The target is a carboxypeptidase regulatory-like domain-containing protein from Bacteroidota.

Target sequence: MTDLRSMWWLSMLLCCSWFGCSDDPPVDDDFHASEDYNRSIQVEVKHLYDMSTAADSLLTDVTILLFEDRDNFAFGGYPDAFRITDTTGKASFEFLSGSYYWIRATHPLLGELEDSVSTPANTLSFVFLTYF

Starting minibinder sequence: DRRRRRRREIDIDARIPRREAVEALSEVFRLVLLLAARGHSVRLRVRIVDDDGEEEFEYEVSPNGTAVYRDPRGRSHRFDIRHGFKAPRPR

Here is the predicted structure of the unmutated complex.
């Protein structure tokens, strides 16, 4: 029996960046070979609002910018990709070609966080950002 | 408390269905972050399973946040857990 969950899983596998995310289509389509474009990042953003109990909450509506070029990151240039965190506090980037990214997160009320991540081939990199 | 300052090793062995891999790994990595922050060394072995087989990888995490990720092909990658975790791309 084929159920709807199996179909959703297969659809997410095939079109993940289109189906559960913002309407951000592939940034580049066929110039980059698939193995060079087999790098992914999942960013998860939390607000640790009580240090004594370690209470936290997932933050939606955080804009995540990725920069492969350090100067673009440092001086306000255009990002190479961007996403906004969803209701689970996550933003996913797929088919990336860079091996290293600078990250800027902007929350409407809590401000900015900066980080960086290496992105090896054939690898999903999990990035956890915490506002205090 | 002398015992907490001695190296406390925690072994985690996680067997995760492919369907749940990304969400489950997120939860496991958050646990590892918490344990390392509390002074533990963590050894994490993960097996992602589906009808087509099994994919295994592991992590060795020091309390200061430095870590080694060994991918399913056996290659080692050093990283700092404060900048995130690495895992195989979902198939």
């Amino acid at each position: 029996m084929t159920d709807l969950r199996s179909m959703w899983w297969l659809s997410m596998l095939l079109c993940c960046s289109w189906f559960g995310c913002s309407d951000d289509p592939p940034v580049d389509d066929d110039f980059h070979a698939s193995e060079d474009y087999n790098r992914s990042i999942q960013v998860e953003v939390k607000h640790l609002y009580d240090m004594s109990t370690a209470a936290d909450s997932l933050l939606t509506d955080v804009t995540i910018l990725l920069f492969e070029d350090r100067d673009n990151f440092a001086f306000g240039g255009y990002p190479d990709a961007f996403r906004i965190t969803d209701t689970t506090g996550k933003a996913s980037f797929e088919f990336l070609s860079g091996s290293y990214y600078w990250i800027r997160a902007t929350h409407p009320l809590l401000g900015e966080l900066e980080d960086s991540v290496s992105t090896p081939a054939n690898t999903l990199s999990f990035v956890f950002l915490t506002y205090f | 408390d002398r015992r907490r300052r001695r190296r406390r090793e925690i072994d985690i062995d996680a067997r995760i269905p492919r369907r749940e891999a990304v969400e489950a790994l997120s939860e496991v990595f958050r646990l590892v972050l918490l344990l390392a922050a509390r002074g533990h060394s963590v050894r994490l072995r993960v097996r992602i399973v589906d009808d087509d087989g099994e994919e295994e990888f592991e992590y060795e995490v020091s309390p200061n946040g430095t870590a080694v990720y060994r991918d399913p092909r056996g290659r080692s990658h050093r990283f700092d857990i404060r900048h995130g975790f690495k895992a195989p791309r979902p198939r």

Every structure described here, and every gain, loss or tie in binding, is a computed estimate rather than a measurement.

The first step, V22->K/R30->Y, was predicted to improve binding over the starting design. Both positions lie in the binder's first helix. V22 had rested against target F126; in a shifted pose, the longer lysine also reached target Q42 and L124 and hydrogen-bonded to S92. R30 had formed a salt bridge with target E44, but sat close to the like charge of K46. Tyrosine gave up the bridge, kept the packing on K46 and F128, and hydrogen-bonded to target D56. Wider coverage and relief of repulsion may both have helped, and the pair became the running best.

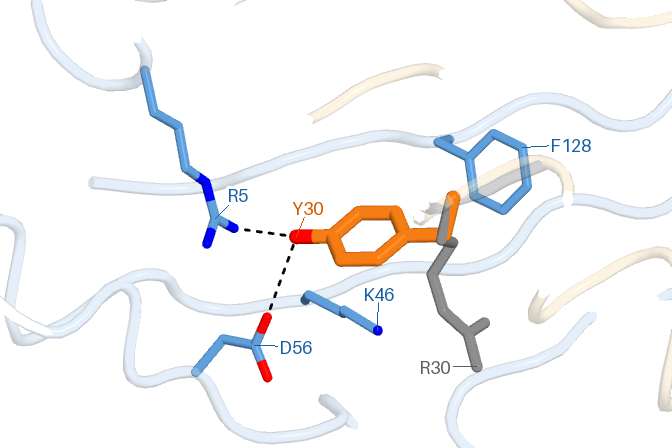
R30->Y near target K46, D56 and F128, with the old binder laid onto the new pose, the old side chain gray, the new one orange and target residues blue. Here and below, any dashes link polar atoms that lie close in one sampled model; the text follows the consensus of the predictions, so the two can differ.

The A37->F/H77->A variant was compared with the running best, and its predicted binding was much worse. Binder A37, in the first helix, had touched target W8, while H77, in the fifth strand, had lain against target F31. No reliable pose emerged. Phenylalanine may have crowded a space suited to a methyl group, or alanine may have left F31 uncovered.

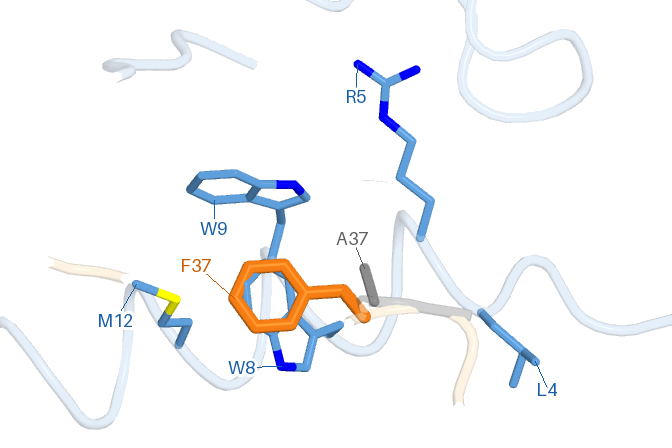
A37->F overlaid on the earlier pose, near target W8, W9 and M12.

Under H83->Y/K86->I, the modelled interaction was disfavoured. Binder loop residue H83 had hydrogen-bonded to target D115 and the backbone of S116, whereas tyrosine merely rested on C21. K86, in the sixth strand, had hydrogen-bonded to target S118 and S125. Isoleucine still touched P120 and T123, but its side chain cannot form such bonds. The loss of polar partners at both positions probably explained the decline.

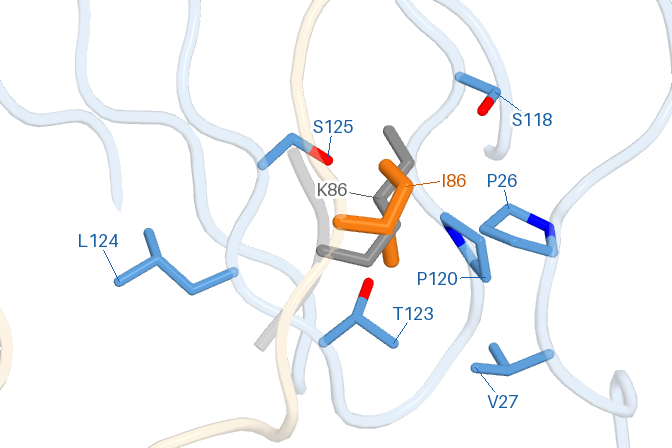
K86->I beside target S118, P120, T123 and S125.

The predicted effect of R78->F/A87->K was to reduce binding sharply, leaving no dependable pose. Binder R78, in the fifth strand, had made no lasting contact with the target. A87, in the sixth, had paired its backbone with target L124 and rested against F126. A long, charged lysine may have suited that nonpolar spot poorly, although the new phenylalanine could also have contributed.

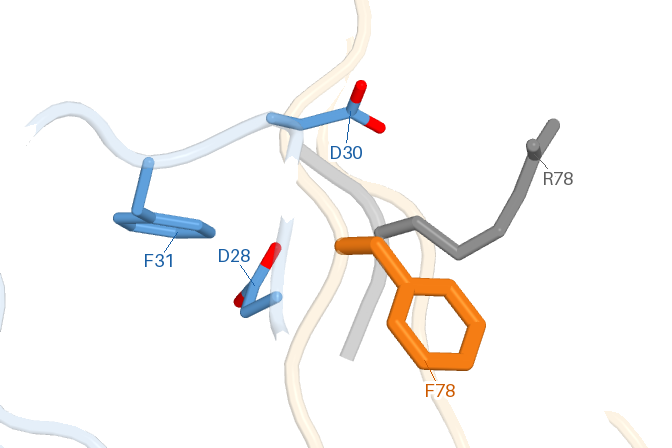
R78->F overlaid on the earlier pose, near target D28, D30 and F31.

With R38->M/R89->L, the binder was expected to grip more tightly than the running best. Binder R38, in the first helix, had only grazed target R5, and methionine found no stable partner. In the binder's terminal loop, leucine kept R89's contacts with target N38, N122 and T123, including the backbone bond to N122, and added L124 as the pose shifted. Leucine against leucine offered a plausible hydrophobic gain, though removing a positive charge near R5 might also have helped. Both substitutions were carried forward.

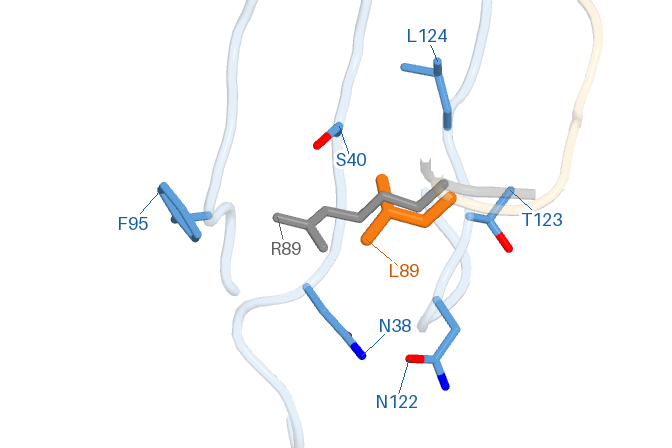
R89->L among target N38, N122, T123 and L124.

Predicted binding under L33->E/H83->V was severely impaired, and the complex could not be modelled with confidence. Binder L33, in the first helix, had packed against target F128, an unfavourable neighbour for a carboxylate. Valine, meanwhile, could not replace the hydrogen bond from binder H83 to target D115. Either change could have been costly.

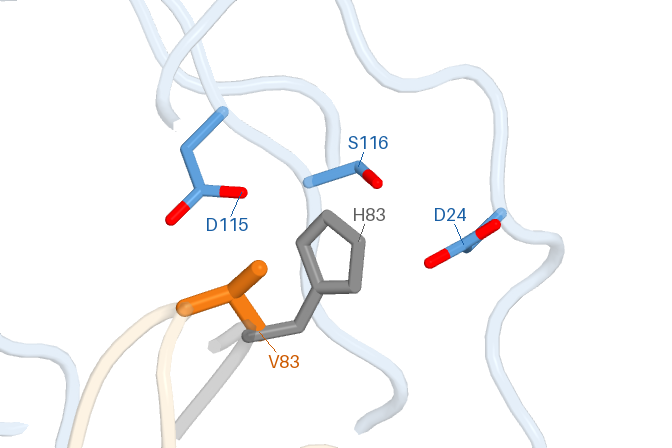
H83->V overlaid on the earlier pose, near target D24, D115 and S116.

Set against the running best, R82->Q/A87->V was judged much worse in computed binding. At binder loop position 82, glutamine only skimmed the target, as arginine had. V87 retained the backbone bond to target L124 and the contact with F126. The pose moved, however: binder S26 gained a hydrogen bond to target E44, while H83 lost its bond to D115. The branched valine may have displaced the strand, but these contacts hardly accounted for so large a drop.

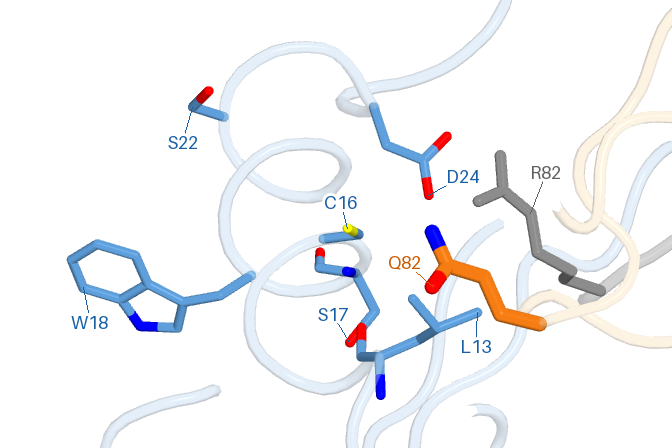
R82->Q near target L13, C16, W18 and D24.

Under K86->M/P88->G, the interaction was predicted to be strongly disfavoured, with no convincing pose. Methionine has roughly the reach of binder K86 but lacks the amino group suited to bonding with target S118. Binder P88 had only brushed target N122 and L124, yet exchanging rigid proline for flexible glycine may have loosened the loop following the sixth strand.

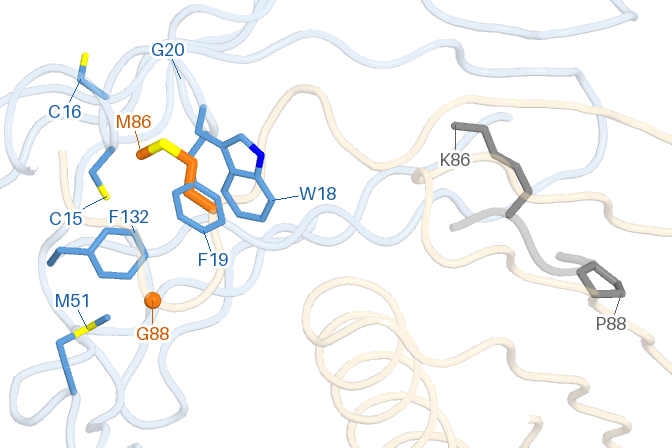
K86->M/P88->G overlaid on the earlier pose, with target C15, C16, W18 and F19.

What H40->R/P88->L did, in the prediction, was weaken binding greatly. Neither binder loop residue had been much involved: H40 had no persistent target contact, and P88 only a glancing one. The variant gave no trustworthy pose, so contacts could not explain the result. A second setback involving P88 suggested, without proving, that its backbone restraint mattered.

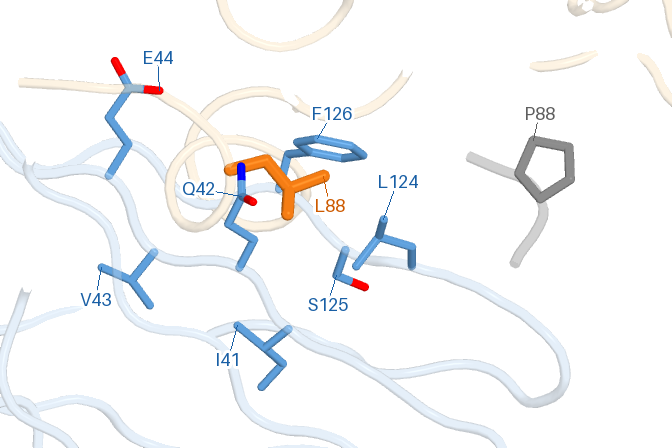
P88->L overlaid on the earlier pose, near target Q42, L124, S125 and F126.

Once L33->I/L89->Y was made, the modelled grip was looser than that of the running best. Binder I33 still met target F128. Y89 kept the backbone bond to target N122 and reached S40, but lost L124 in a shifted pose. That exchange of a hydrophobic neighbour for a polar one may have hurt, as may isoleucine's weaker preference for helices.

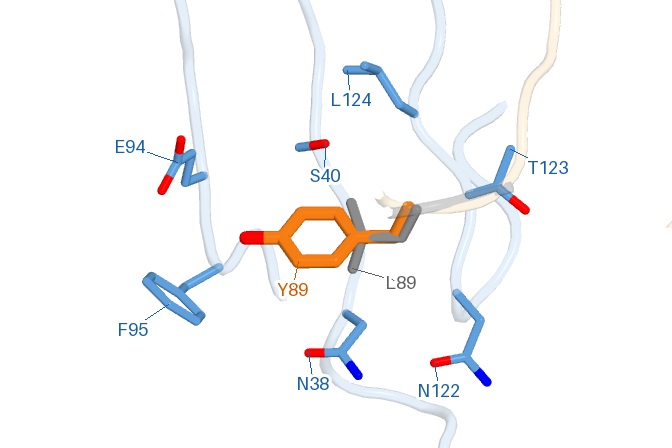
L89->Y near target N38, S40, N122, T123 and L124.

Binding under L25->F/L33->F was computed to be heavily impaired. Both new rings in the binder's first helix kept the leucines' partners, target F126 for position 25 and F128 for position 33. The pose nevertheless changed, and binder K22 lost contact with target Q42. The extra bulk may have kept the helix from seating closely, despite the apparent match of aromatic with aromatic.

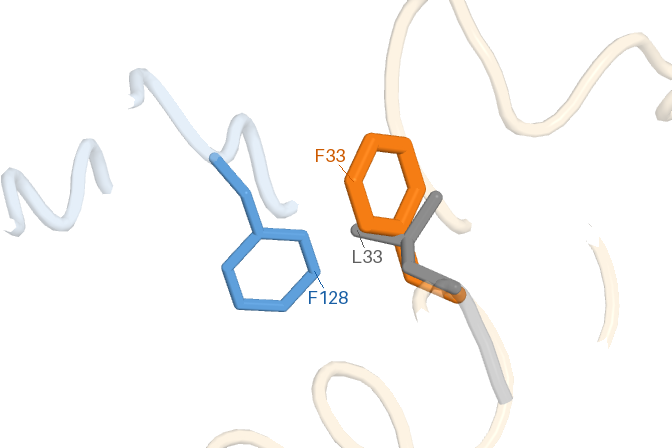
L33->F beside target F128.

The R82->S/F85->Y variant was weighed against the running best, and its predicted binding was far poorer, with no pose that could be trusted. Binder R82 had made only marginal contact with target W18 and D115. F85, in the sixth strand, had paired its backbone with target F126 and packed against F128. Tyrosine's hydroxyl might have been buried there without a partner, though the loss of arginine remained another explanation.

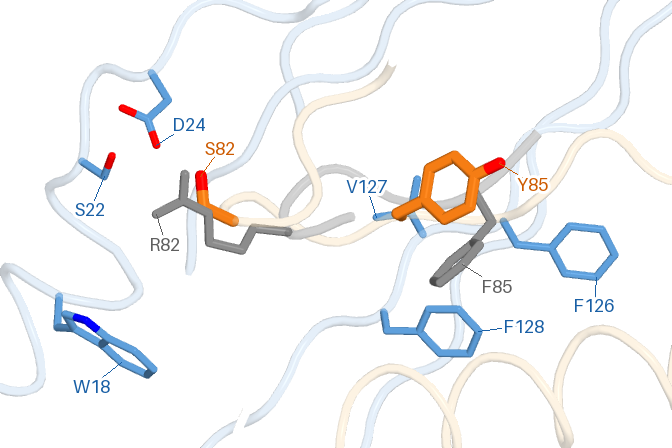
F85->Y/R82->S overlaid on the earlier pose, with target W18, D24, F126 and F128.

With L25->E/R82->E, the computed interaction was strongly disfavoured and no clear pose was found. Glutamate replaced the binder leucine that had covered target F126, while position 82 reversed its charge near target D115. Burial of charge and repulsion were both plausible costs. Every replacement of R82 had accompanied a large decline, though never as a lone substitution.

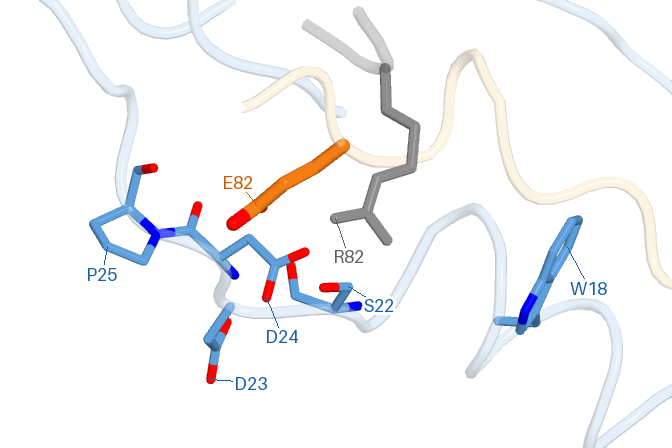
R82->E overlaid on the earlier pose, near target W18, D23 and D24.

The expected effect of K22->R/F85->D was a steep reduction in binding, and the pose was left uncertain. Arginine preserved the charge of binder K22, which had lain along target Q42 and L124, but has a broader tip. Aspartate removed the binder ring that had covered target F128, and it also favours strands poorly. This was the harsher chemical change, although its share could not be separated.

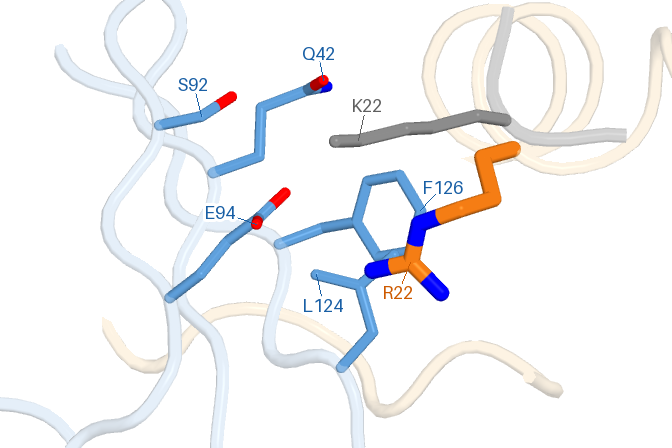
K22->R overlaid on the earlier pose, near target Q42, S92, L124 and F126.

With H77->M/K86->H in place, the binder was predicted to hold the target more tightly than the running best did. Binder H77 had by then no consistent target contact, whereas methionine packed against the nonpolar rings of target F31 and P120. H86 gave up lysine's bond to the backbone of target S118, but hydrogen-bonded to the side chains of S118 and S125 while still touching P120 and T123. Unlike isoleucine or methionine at position 86, histidine could both pack and supply polar partners, which probably helped. The pose shifted and binder A87 lost its contact with target F126, but the pair became the running best.

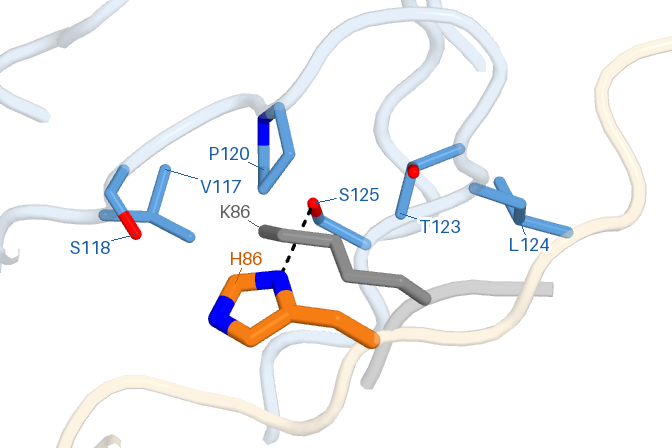
K86->H among target S118, P120, T123 and S125.

Predicted binding under P63->S/G65->A was essentially preserved. Neither proline nor serine at binder loop position 63 engaged the target steadily. In the fourth strand, A65 gained a contact with target W8, as did binder A37 in the adjusted pose. These small additions brought no clear benefit, and the running best was unchanged.

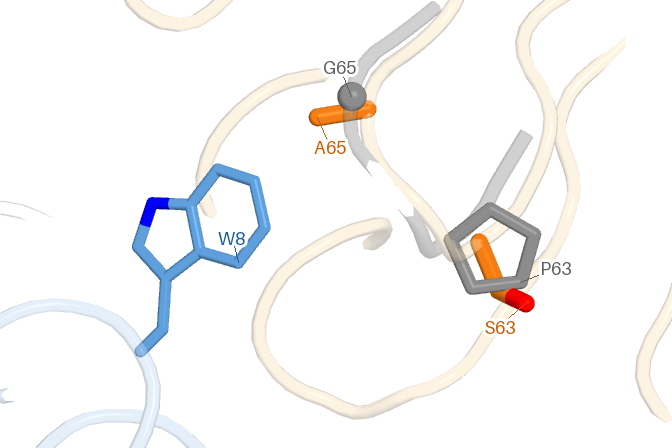
G65->A/P63->S with target W8.

The L33->D/P90->A variant was assessed against the running best, and its modelled binding was much worse, without a credible pose. Binder P90, in the terminal loop, no longer had a regular target contact. Aspartate at position 33, like glutamate earlier, replaced the leucine beside target F128 with a charge, and it is also a poor helix former, making it the likelier cause.

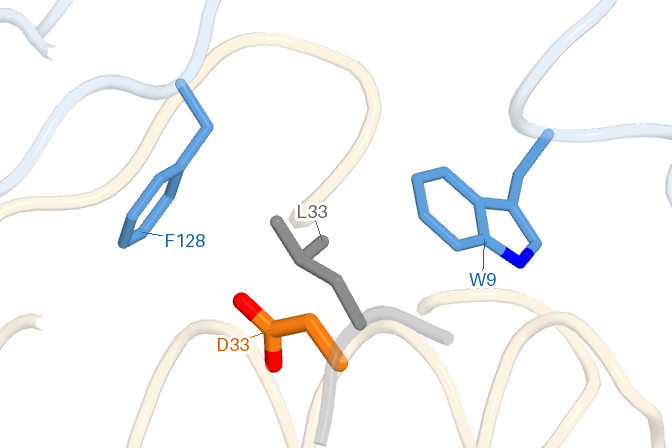
L33->D overlaid on the earlier pose, near target W9 and F128.

The best design overall combined V22->K/R30->Y, R38->M/R89->L and H77->M/K86->H. It was predicted to bind far better than the starting design, with a confidently modelled interface.

Final sequence: DRRRRRRREIDIDARIPRREAKEALSEVFYLVLLLAAMGHSVRLRVRIVDDDGEEEFEYEVSPNGTAVYRDPRGRSMRFDIRHGFHAPLPR

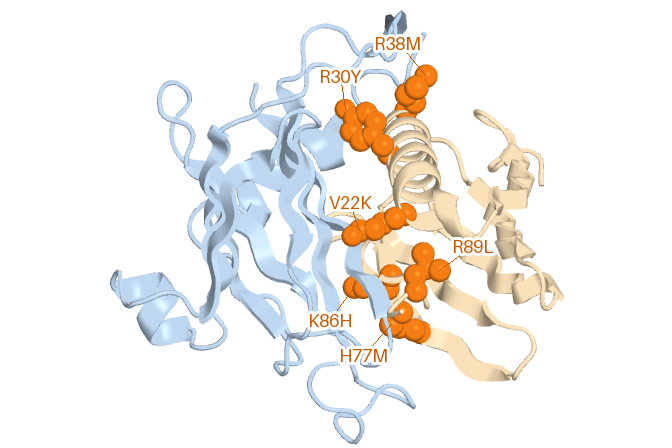
The whole final complex, with the target pale blue, the binder pale orange and the side chains that differ from the start as orange spheres.

For this target, the predictions favoured a binder that covered the strand bearing L124, F126 and F128 with both a helix and a paired strand. On the helix, binder L25, F29 and L33 supplied nonpolar cover for the two target phenylalanines. Around them, binder K22 lay along target Q42 and L124, S26 hydrogen-bonded to Q42, uncharged Y30 met K46 and F128, and small A37 touched W9. On the strand, binder F85 and A87 formed backbone bonds to target F126 and L124, with F85 also covering F128.

At the margins, the predictions favoured hydrogen-bonding side chains at binder positions 83 and 86, facing target D115 and the serines S118 and S125, respectively. They also favoured aliphatic ones at 77, against target F31 and P120, and at 89, against L124. They disfavoured variants with acidic residues at binder positions 25, 33 or 85, added bulk at 25, 33, 37 or 87, nonpolar residues at 83 or 86, or replacements for R82 or P88. Because the substitutions always came in pairs, each of these preferences remained an inference.